# Substitutions in a minibinder against a DUF35 domain-containing protein

The target was a DUF35 domain-containing protein from Bdellovibrionota.

Target sequence: MNKEIYERLENLAFKETIPFCYSCYKYAPTGRCKTCFSDDLMRHLEGVGVEFGTGWVIKALLEECLEQPDFEEIFEQSIDDCYGEEVRVGWLTLNPAQIIKNEDPISWEMAKSEYIDSLVEDGEIFEFSGNYYWVNEIEALLVESEAS

Starting binder: SMKLKLRWVKRHHEQMADHMEDTLAEIKDKNQALYNELLALYNEVMGIIAQIQAVIDNDGLSEAQLEAKLKEFKAALEENIESFGDILERIHQ

Structure prediction before any mutation:
């Protein structure tokens, strides 16, 4: 799963960029600089920059096209699903997730981190370069891009 | 967002300016005419970097205004890439 997604993102990164000779500061669309004959080329992503490799291109494309999950909101929903949205204490109606978060914030943050890790392990979210994205949204992006 | 795209274009101008600085140091005592020409281009690029930052820092601009500025700065970048590449070619002849 993660390997297939990464390979498709890398192919998209190649498709969206042009080889660029940094030493001559010229586009090299054939993969070899016409001036210095180098094939050790950067990639140029229009409106973003030039750099070696494809990792920075993937990061830029994901940041431009997709939103990161709101993990606080999603984790709260998972807790609501587990314990319910309401508990009665006398005449009060309280939200268990908010009680847990307020009363034990350290364990809350640890549990949230473990929840995020489980989503990555289960292949529901994709982690790249410190950011997270829903795999189904990446797949939709890839299908649209590959069809054009 | 438009401000994210503006930061990207600024970063690209900054990368190009760093390369120009290295090139200026390299040719300073070797070809005064090319040095002066590159210095003029460098100063123009540094001016554009400052303009981009001012646009990023302006909370009063609409999305349409940011988009127009982004288009302007992207066009300037492409023009300056071409100019720098041409100067580099002349240096290495």
């Amino acid at each position: 799963m993660n390997k297939e997604i990464y390979e498709r993102l890398e192919n998209l990164a190649f498709k969206e960029t042009i080889p660029f000779c940094y030493s001559c500061y010229k586009y090299a669309p054939t993969g070899r600089c016409k001036t210095c004959f180098s094939d050790d080329l950067m990639r140029h992503l229009e409106g973003v920059g030039v750099e070696f490799g494809t990792g920075w291109v993937i990061k830029a494309l994901l940041e431009e096209c997709l939103e990161q999950p709101d993990f606080e909101e999603i984790f709260e929903q998972s807790i609501d699903d587990c314990y319910g949205e309401e508990v009665r204490v006398g005449w009060l109606t309280l939200n268990p997730a908010q009680i847990i978060k307020n009363e034990d914030p350290i364990s809350w943050e640890m549990a949230k981190s473990e929840y995020i890790d489980s989503l990555v392990e289960d292949g529901e979210i994709f982690e790249f370069s410190g950011n997270y994205y829903w795999v189904n949204e990446i797949e939709a992006l890839l299908v649209e891009s590959e069809a054009s | 967002s438009m401000k994210l795209k503006l930061r990207w274009v600024k970063r690209h101008h900054e990368q190009m300016a760093d390369h120009m600085e290295d090139t200026l140091a390299e040719i300073k005592d070797k070809n005064q005419a090319l040095y002066n020409e590159l210095l003029a281009l460098y100063n123009e690029v540094m001016g554009i970097i400052a303009q981009i930052q001012a646009v990023i820092d302006n909370d009063g601009l609409s999305e349409a205004q940011l988009e127009a500025k982004l288009k302007e700065f992207k066009a300037a970048l492409e023009e300056n890439i071409e100019s720098f590449g041409d100067i580099l070619e002349r240096i290495h002849q």

All structures and binding effects here are model predictions, so experiments might show something different.

## Round 1: Leu4Phe

The first substitution put phenylalanine in place of binder Leu4, which grazed target Glu63. It was predicted to be a setback. The ring settled against target Glu64 while binder Trp8 lost that contact, suggesting that the two aromatics competed for one surface.

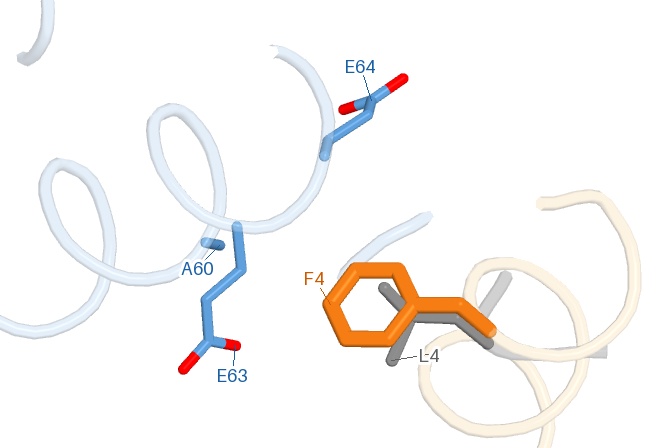
Phenylalanine (orange) in place of Leu4 (gray), with target Ala60, Glu63 and Glu64 (blue). Only one of the repeated predictions is pictured each time, with dashes for its possible hydrogen bonds; the description keeps to bonds found in a majority of the models.

## Round 2: Trp8Met, Arg11Val, His19Phe

Next came methionine in place of Trp8, valine in place of Arg11 and phenylalanine in place of His19. Trp8 had covered target Val48, Ala60 and Glu64, His19 had met target Tyr22, and Arg11 had no consistent partner. Predicted binding fell far below the working design's. The binder could not be placed reliably, leaving the cause unclear.

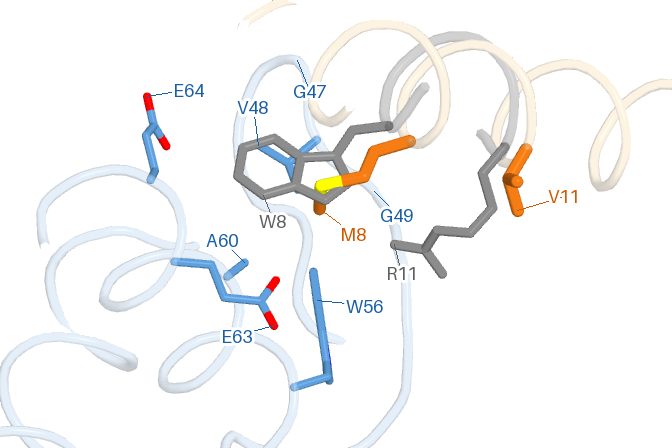
Methionine and valine in place of Trp8 and Arg11, with target Val48, Ala60 and Glu64.

## Round 3: Glu89Ile

Isoleucine went in place of Glu89, which formed a salt bridge with target Lys26. The variant was expected to bind worse. Isoleucine rested against target Lys26 and Thr35, but that packing apparently could not replace the charge pair.

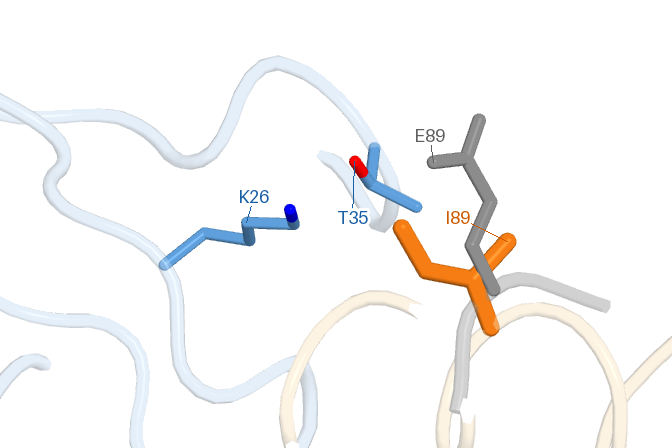
Isoleucine in place of Glu89, with target Lys26 and Thr35.

## Round 4: His12Met

Methionine in place of His12, which lay against target Gly49, was likely a setback. It reached both Gly49 and Val50 on the target, but this strand probably prefers a partner able to hydrogen-bond to its backbone.

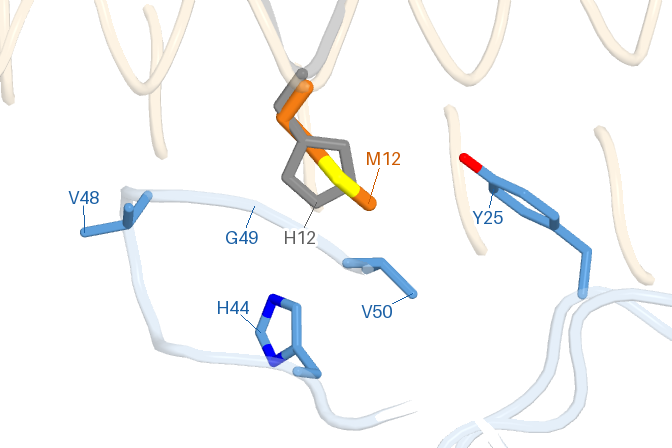
Methionine in place of His12, with target Gly49 and Val50.

## Round 5: Leu4Lys, His12Thr, Ile81Lys

This round put lysine in place of both Leu4 and Ile81, and threonine in place of His12. Leu4 had brushed target Glu63, His12 had met target Gly49, and Ile81 had nestled against target Phe20 and Tyr25. In predicted binding, this was a step backward.

Lys4 remained peripheral, Thr12 hydrogen-bonded to the target's Val48 backbone, and Lys81 kept its aromatic neighbors while bonding to target Tyr27 and His44. Binder Lys5, Trp8 and Val9 each lost packing, though Trp8 gained target Trp56. Partly burying a charge at position 81 may have been costly, but that substitution was never tested alone.

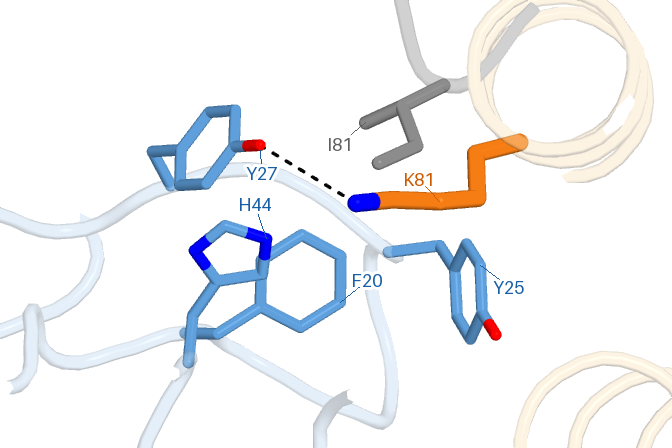
Lysine in place of Ile81, with target Phe20, Tyr25, Tyr27 and His44.

## Round 6: Trp8Met, His19Tyr, Gly85Phe

Methionine went in place of Trp8, tyrosine in place of His19 and phenylalanine in place of Gly85. The first two had touched target Val48, Ala60, Glu64 and Tyr22 between them; Gly85 had skimmed target Cys24 through Lys26. The variant was predicted to bind far worse, and no dependable complex emerged. Losing Trp8 was common to this round and round 2, making it a suspect, though crowding at position 85 was also plausible.

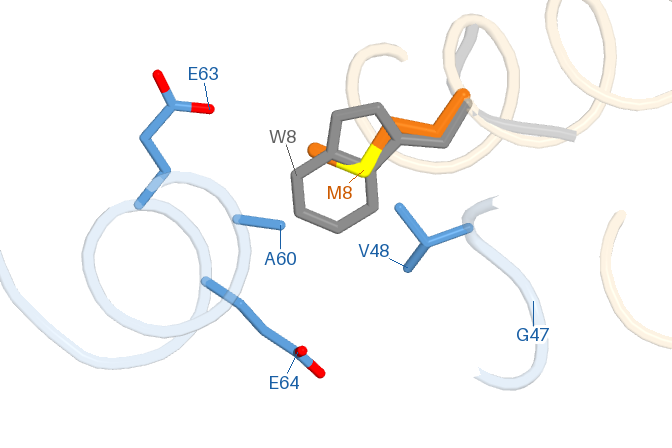
Methionine in place of Trp8, overlaid on the working design's pose, with target Val48, Ala60 and Glu64.

## Round 7: Lys5Leu

Leucine went in place of Lys5, which leaned on target Glu64 and formed a salt bridge with it. This was likely an improvement, and it became the working design. Leucine kept the packing, binder Val9 gained a backbone-to-backbone hydrogen bond with target Gly47, and binder His12 picked up target His44 and Val48. Better seating of the first helix perhaps outweighed the lost ion pair.

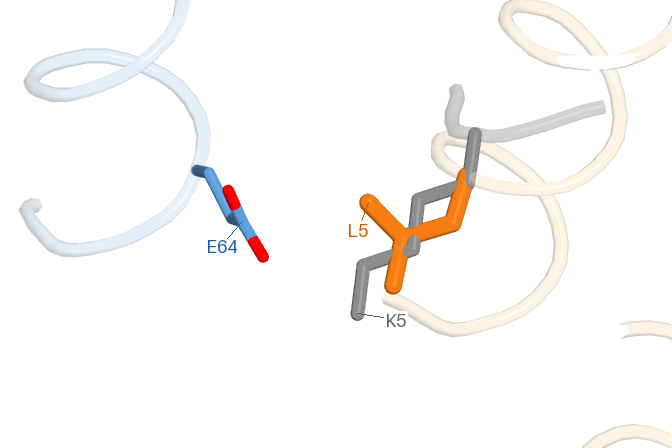
Leucine in place of Lys5, with target Glu64.

## Round 8: Trp8Phe, His12Glu, Gln65Glu

This variant had phenylalanine in place of Trp8 and glutamate in place of both His12 and Gln65. Trp8 had spanned target Val48, Ala60, Glu63 and Glu64. His12 had touched target His44, Val48 and Gly49, bonding to the last one's backbone, while Gln65 had no lasting contact. Modelled binding improved, and all three were carried forward.

Phe8 retained only target Val48, and Glu65 stayed unengaged. Glu12, however, hydrogen-bonded to target His44 and the backbone of Gly47, Val48 and Gly49. Carboxylates suit a run of backbone amides, so this network was the likeliest source of the gain, though the round did not isolate it.

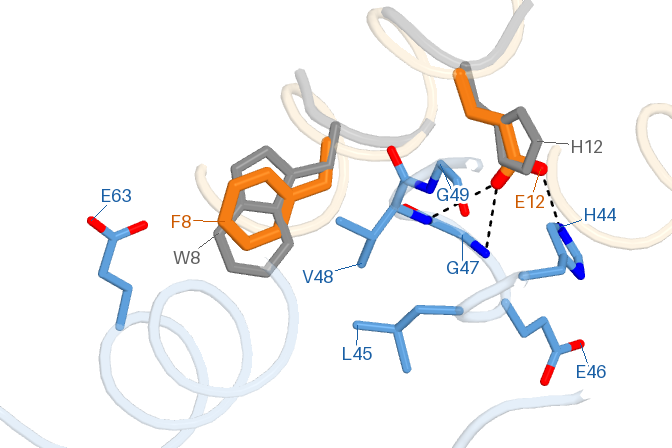
Glutamate and phenylalanine in place of His12 and Trp8, with target His44, Gly47, Val48 and Gly49.

## Round 9: Leu5Arg, Glu12His, Ile48Val

Arginine went in place of Leu5, histidine in place of Glu12 and valine in place of binder Ile48. Leu5 had touched target Glu64, Glu12 had held the hydrogen-bond network, and Ile48 had no regular target partner. The variant was expected to bind far worse.

Arg5 paired with target Glu64, but His12 merely lay against target Gly49 and Val50, and binder Val9 lost its backbone bond. The new valine stayed unengaged. Dismantling the network probably mattered, though arginine may have contributed.

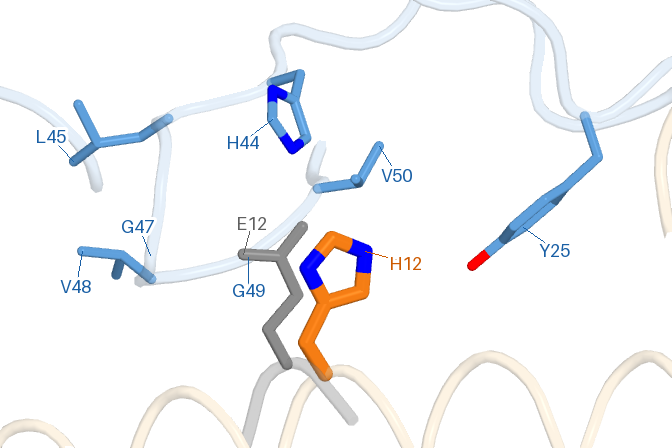
Histidine in place of Glu12, with target His44, Gly49 and Val50.

## Round 10: Phe8Tyr, Arg11Asn, Phe84Tyr

Tyrosine went in place of both Phe8 and Phe84, and asparagine in place of Arg11. Phe8 had rested on target Val48, which Arg11 grazed, and Phe84 on target Tyr25. The combination was likely an improvement and became the working design.

Tyr8 kept target Val48, added Ala60 and hydrogen-bonded to Glu63, against which binder Leu4 now settled. Tyr84 kept its partner, and Asn11 had none. The hydroxyl at position 8 offered a plausible but unproven explanation.

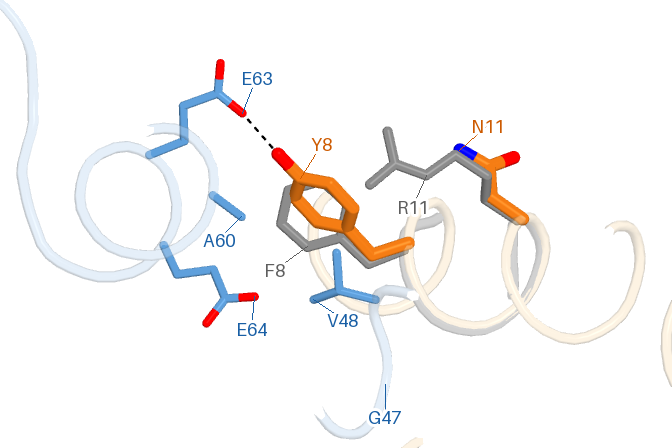
Tyrosine and asparagine in place of Phe8 and Arg11, with target Val48, Ala60 and Glu63.

## Round 11: Glu12Asp, Ile81Ala, Tyr84Ala

Here aspartate went in place of Glu12, and alanine in place of both Ile81 and Tyr84. Glu12 had bonded to target His44, Gly47 and Val48; the others together had covered target Phe20 and Tyr25. Predicted binding took a large step backward, with no trustworthy arrangement to inspect. Shortening all three side chains may have weakened the polar and hydrophobic anchors at once.

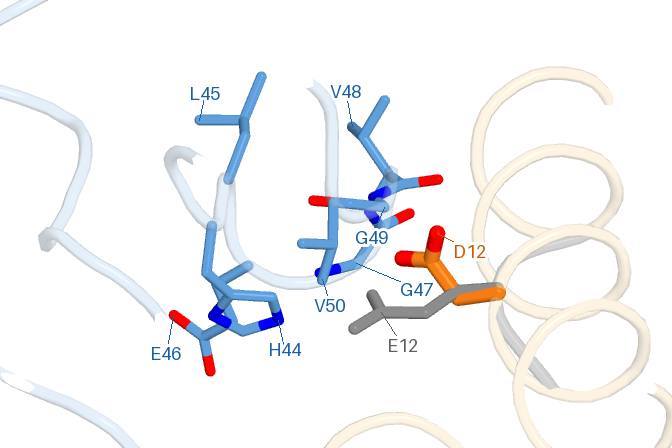
Aspartate in place of Glu12, overlaid on the working design's pose, with target His44, Gly47 and Val48.

## Round 12: His19Trp

Tryptophan went in place of His19, which touched target Tyr22 and Tyr25 and bonded to the former's backbone. The variant was predicted to bind worse. Tryptophan still touched and hydrogen-bonded to Tyr22, but lost the backbone bond and Tyr25, while binder Gln15 lost Tyr22. The larger ring probably fitted less well.

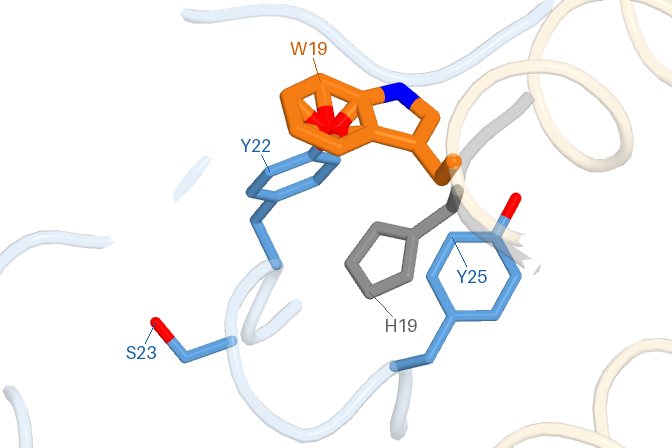
Tryptophan in place of His19, with target Tyr22, Ser23 and Tyr25.

## Round 13: Glu12Leu

Leucine in place of Glu12, the partner of target His44 and the nearby backbone, was likely a setback. Leucine lay along target Gly47 through Val50 without those hydrogen bonds, and binder Leu4, Leu5 and Tyr8 each lost packing. This single substitution gave the cleanest evidence that the site favors polar recognition.

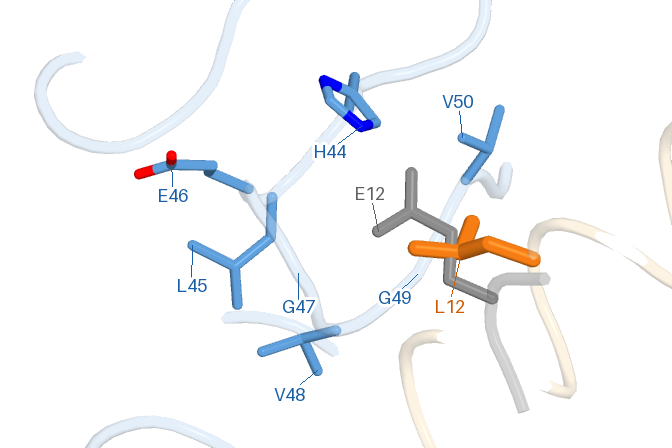
Leucine in place of Glu12, with target His44 through Val50.

## Round 14: Leu77Asn

Asparagine went in place of Leu77, which only skimmed target Gly47. In predicted binding, this was neither a gain nor a loss, and leucine stayed. Asn77 grazed target His44, and binder Lys74 reached target Gly47. Position 77 seemed too peripheral to matter much.

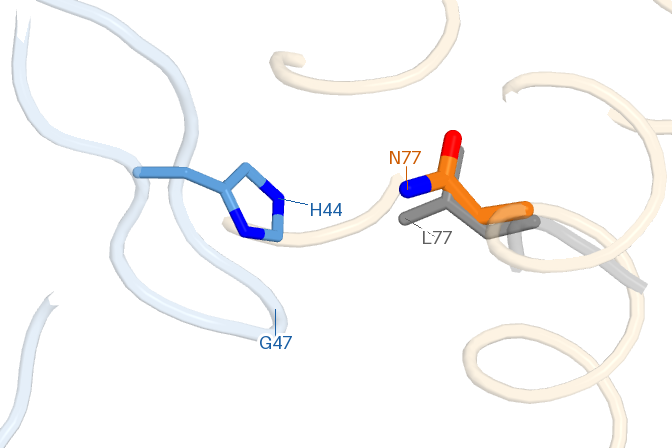
Asparagine in place of Leu77, with target His44 and Gly47.

## Round 15: Leu5Lys, Tyr8Phe, Glu78Met

Lysine went in place of Leu5, phenylalanine in place of Tyr8 and methionine in place of Glu78. Leu5 had met target Glu64, and Tyr8 target Val48, Ala60 and Glu63. Glu78 had bonded to target Tyr27 while sitting near the like-charged Glu46. The variant was expected to bind about equally well and was not kept.

Lys5 still touched target Glu64, Phe8 met target Val48 and Glu64 without the Glu63 bond, and Met78 covered target Tyr27, His44 and Glu46. Relief of charge repulsion may have offset losses on the first helix.

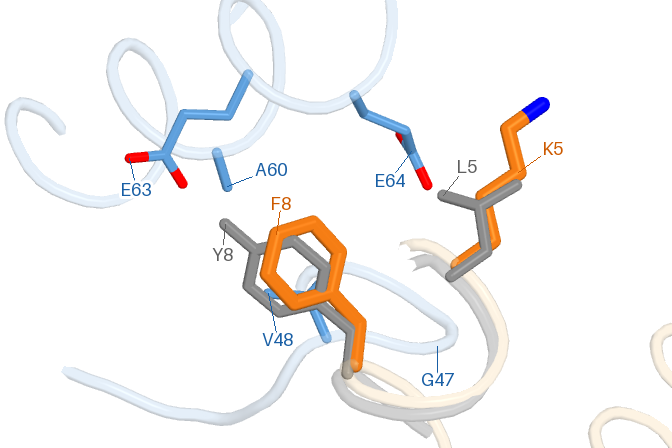
Phenylalanine and lysine in place of Tyr8 and Leu5, with target Val48, Glu63 and Glu64.

## The resulting design

The best design came from round 10, retained the substitutions of rounds 7 and 8, and was predicted to bind far better than the start.

Final binder: SMKLLLRYVKNEHEQMADHMEDTLAEIKDKNQALYNELLALYNEVMGIIAQIQAVIDNDGLSEAELEAKLKEFKAALEENIESYGDILERIHQ

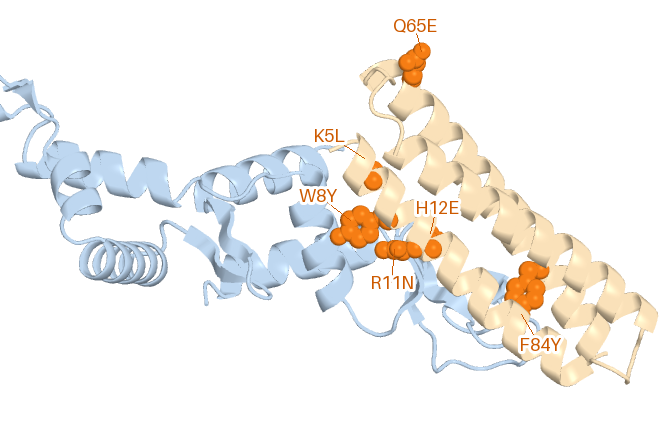
The final complex, with the target pale blue, the binder pale orange and substituted side chains as orange spheres.

## What this target wants

On the binder's first helix, the predictions favored glutamate at position 12, hydrogen-bonding to target His44 and the Gly47–Val48 backbone. They also favored an aromatic at 8 against target Val48, leucine at 5 against target Glu64, and histidine at 19 beside target Tyr22.

On the third helix, the preferred arrangement had isoleucine at 81 and an aromatic at 84 covering target Phe20 and Tyr25, with acidic residues at 86 and 89 pairing with target Lys26.

The predictions argued against hydrophobic replacements at 12 or 89 and bulkier rings at 4 or 19. Methionine at 8 and alanines at 81 and 84 also looked risky, although they appeared only alongside other substitutions.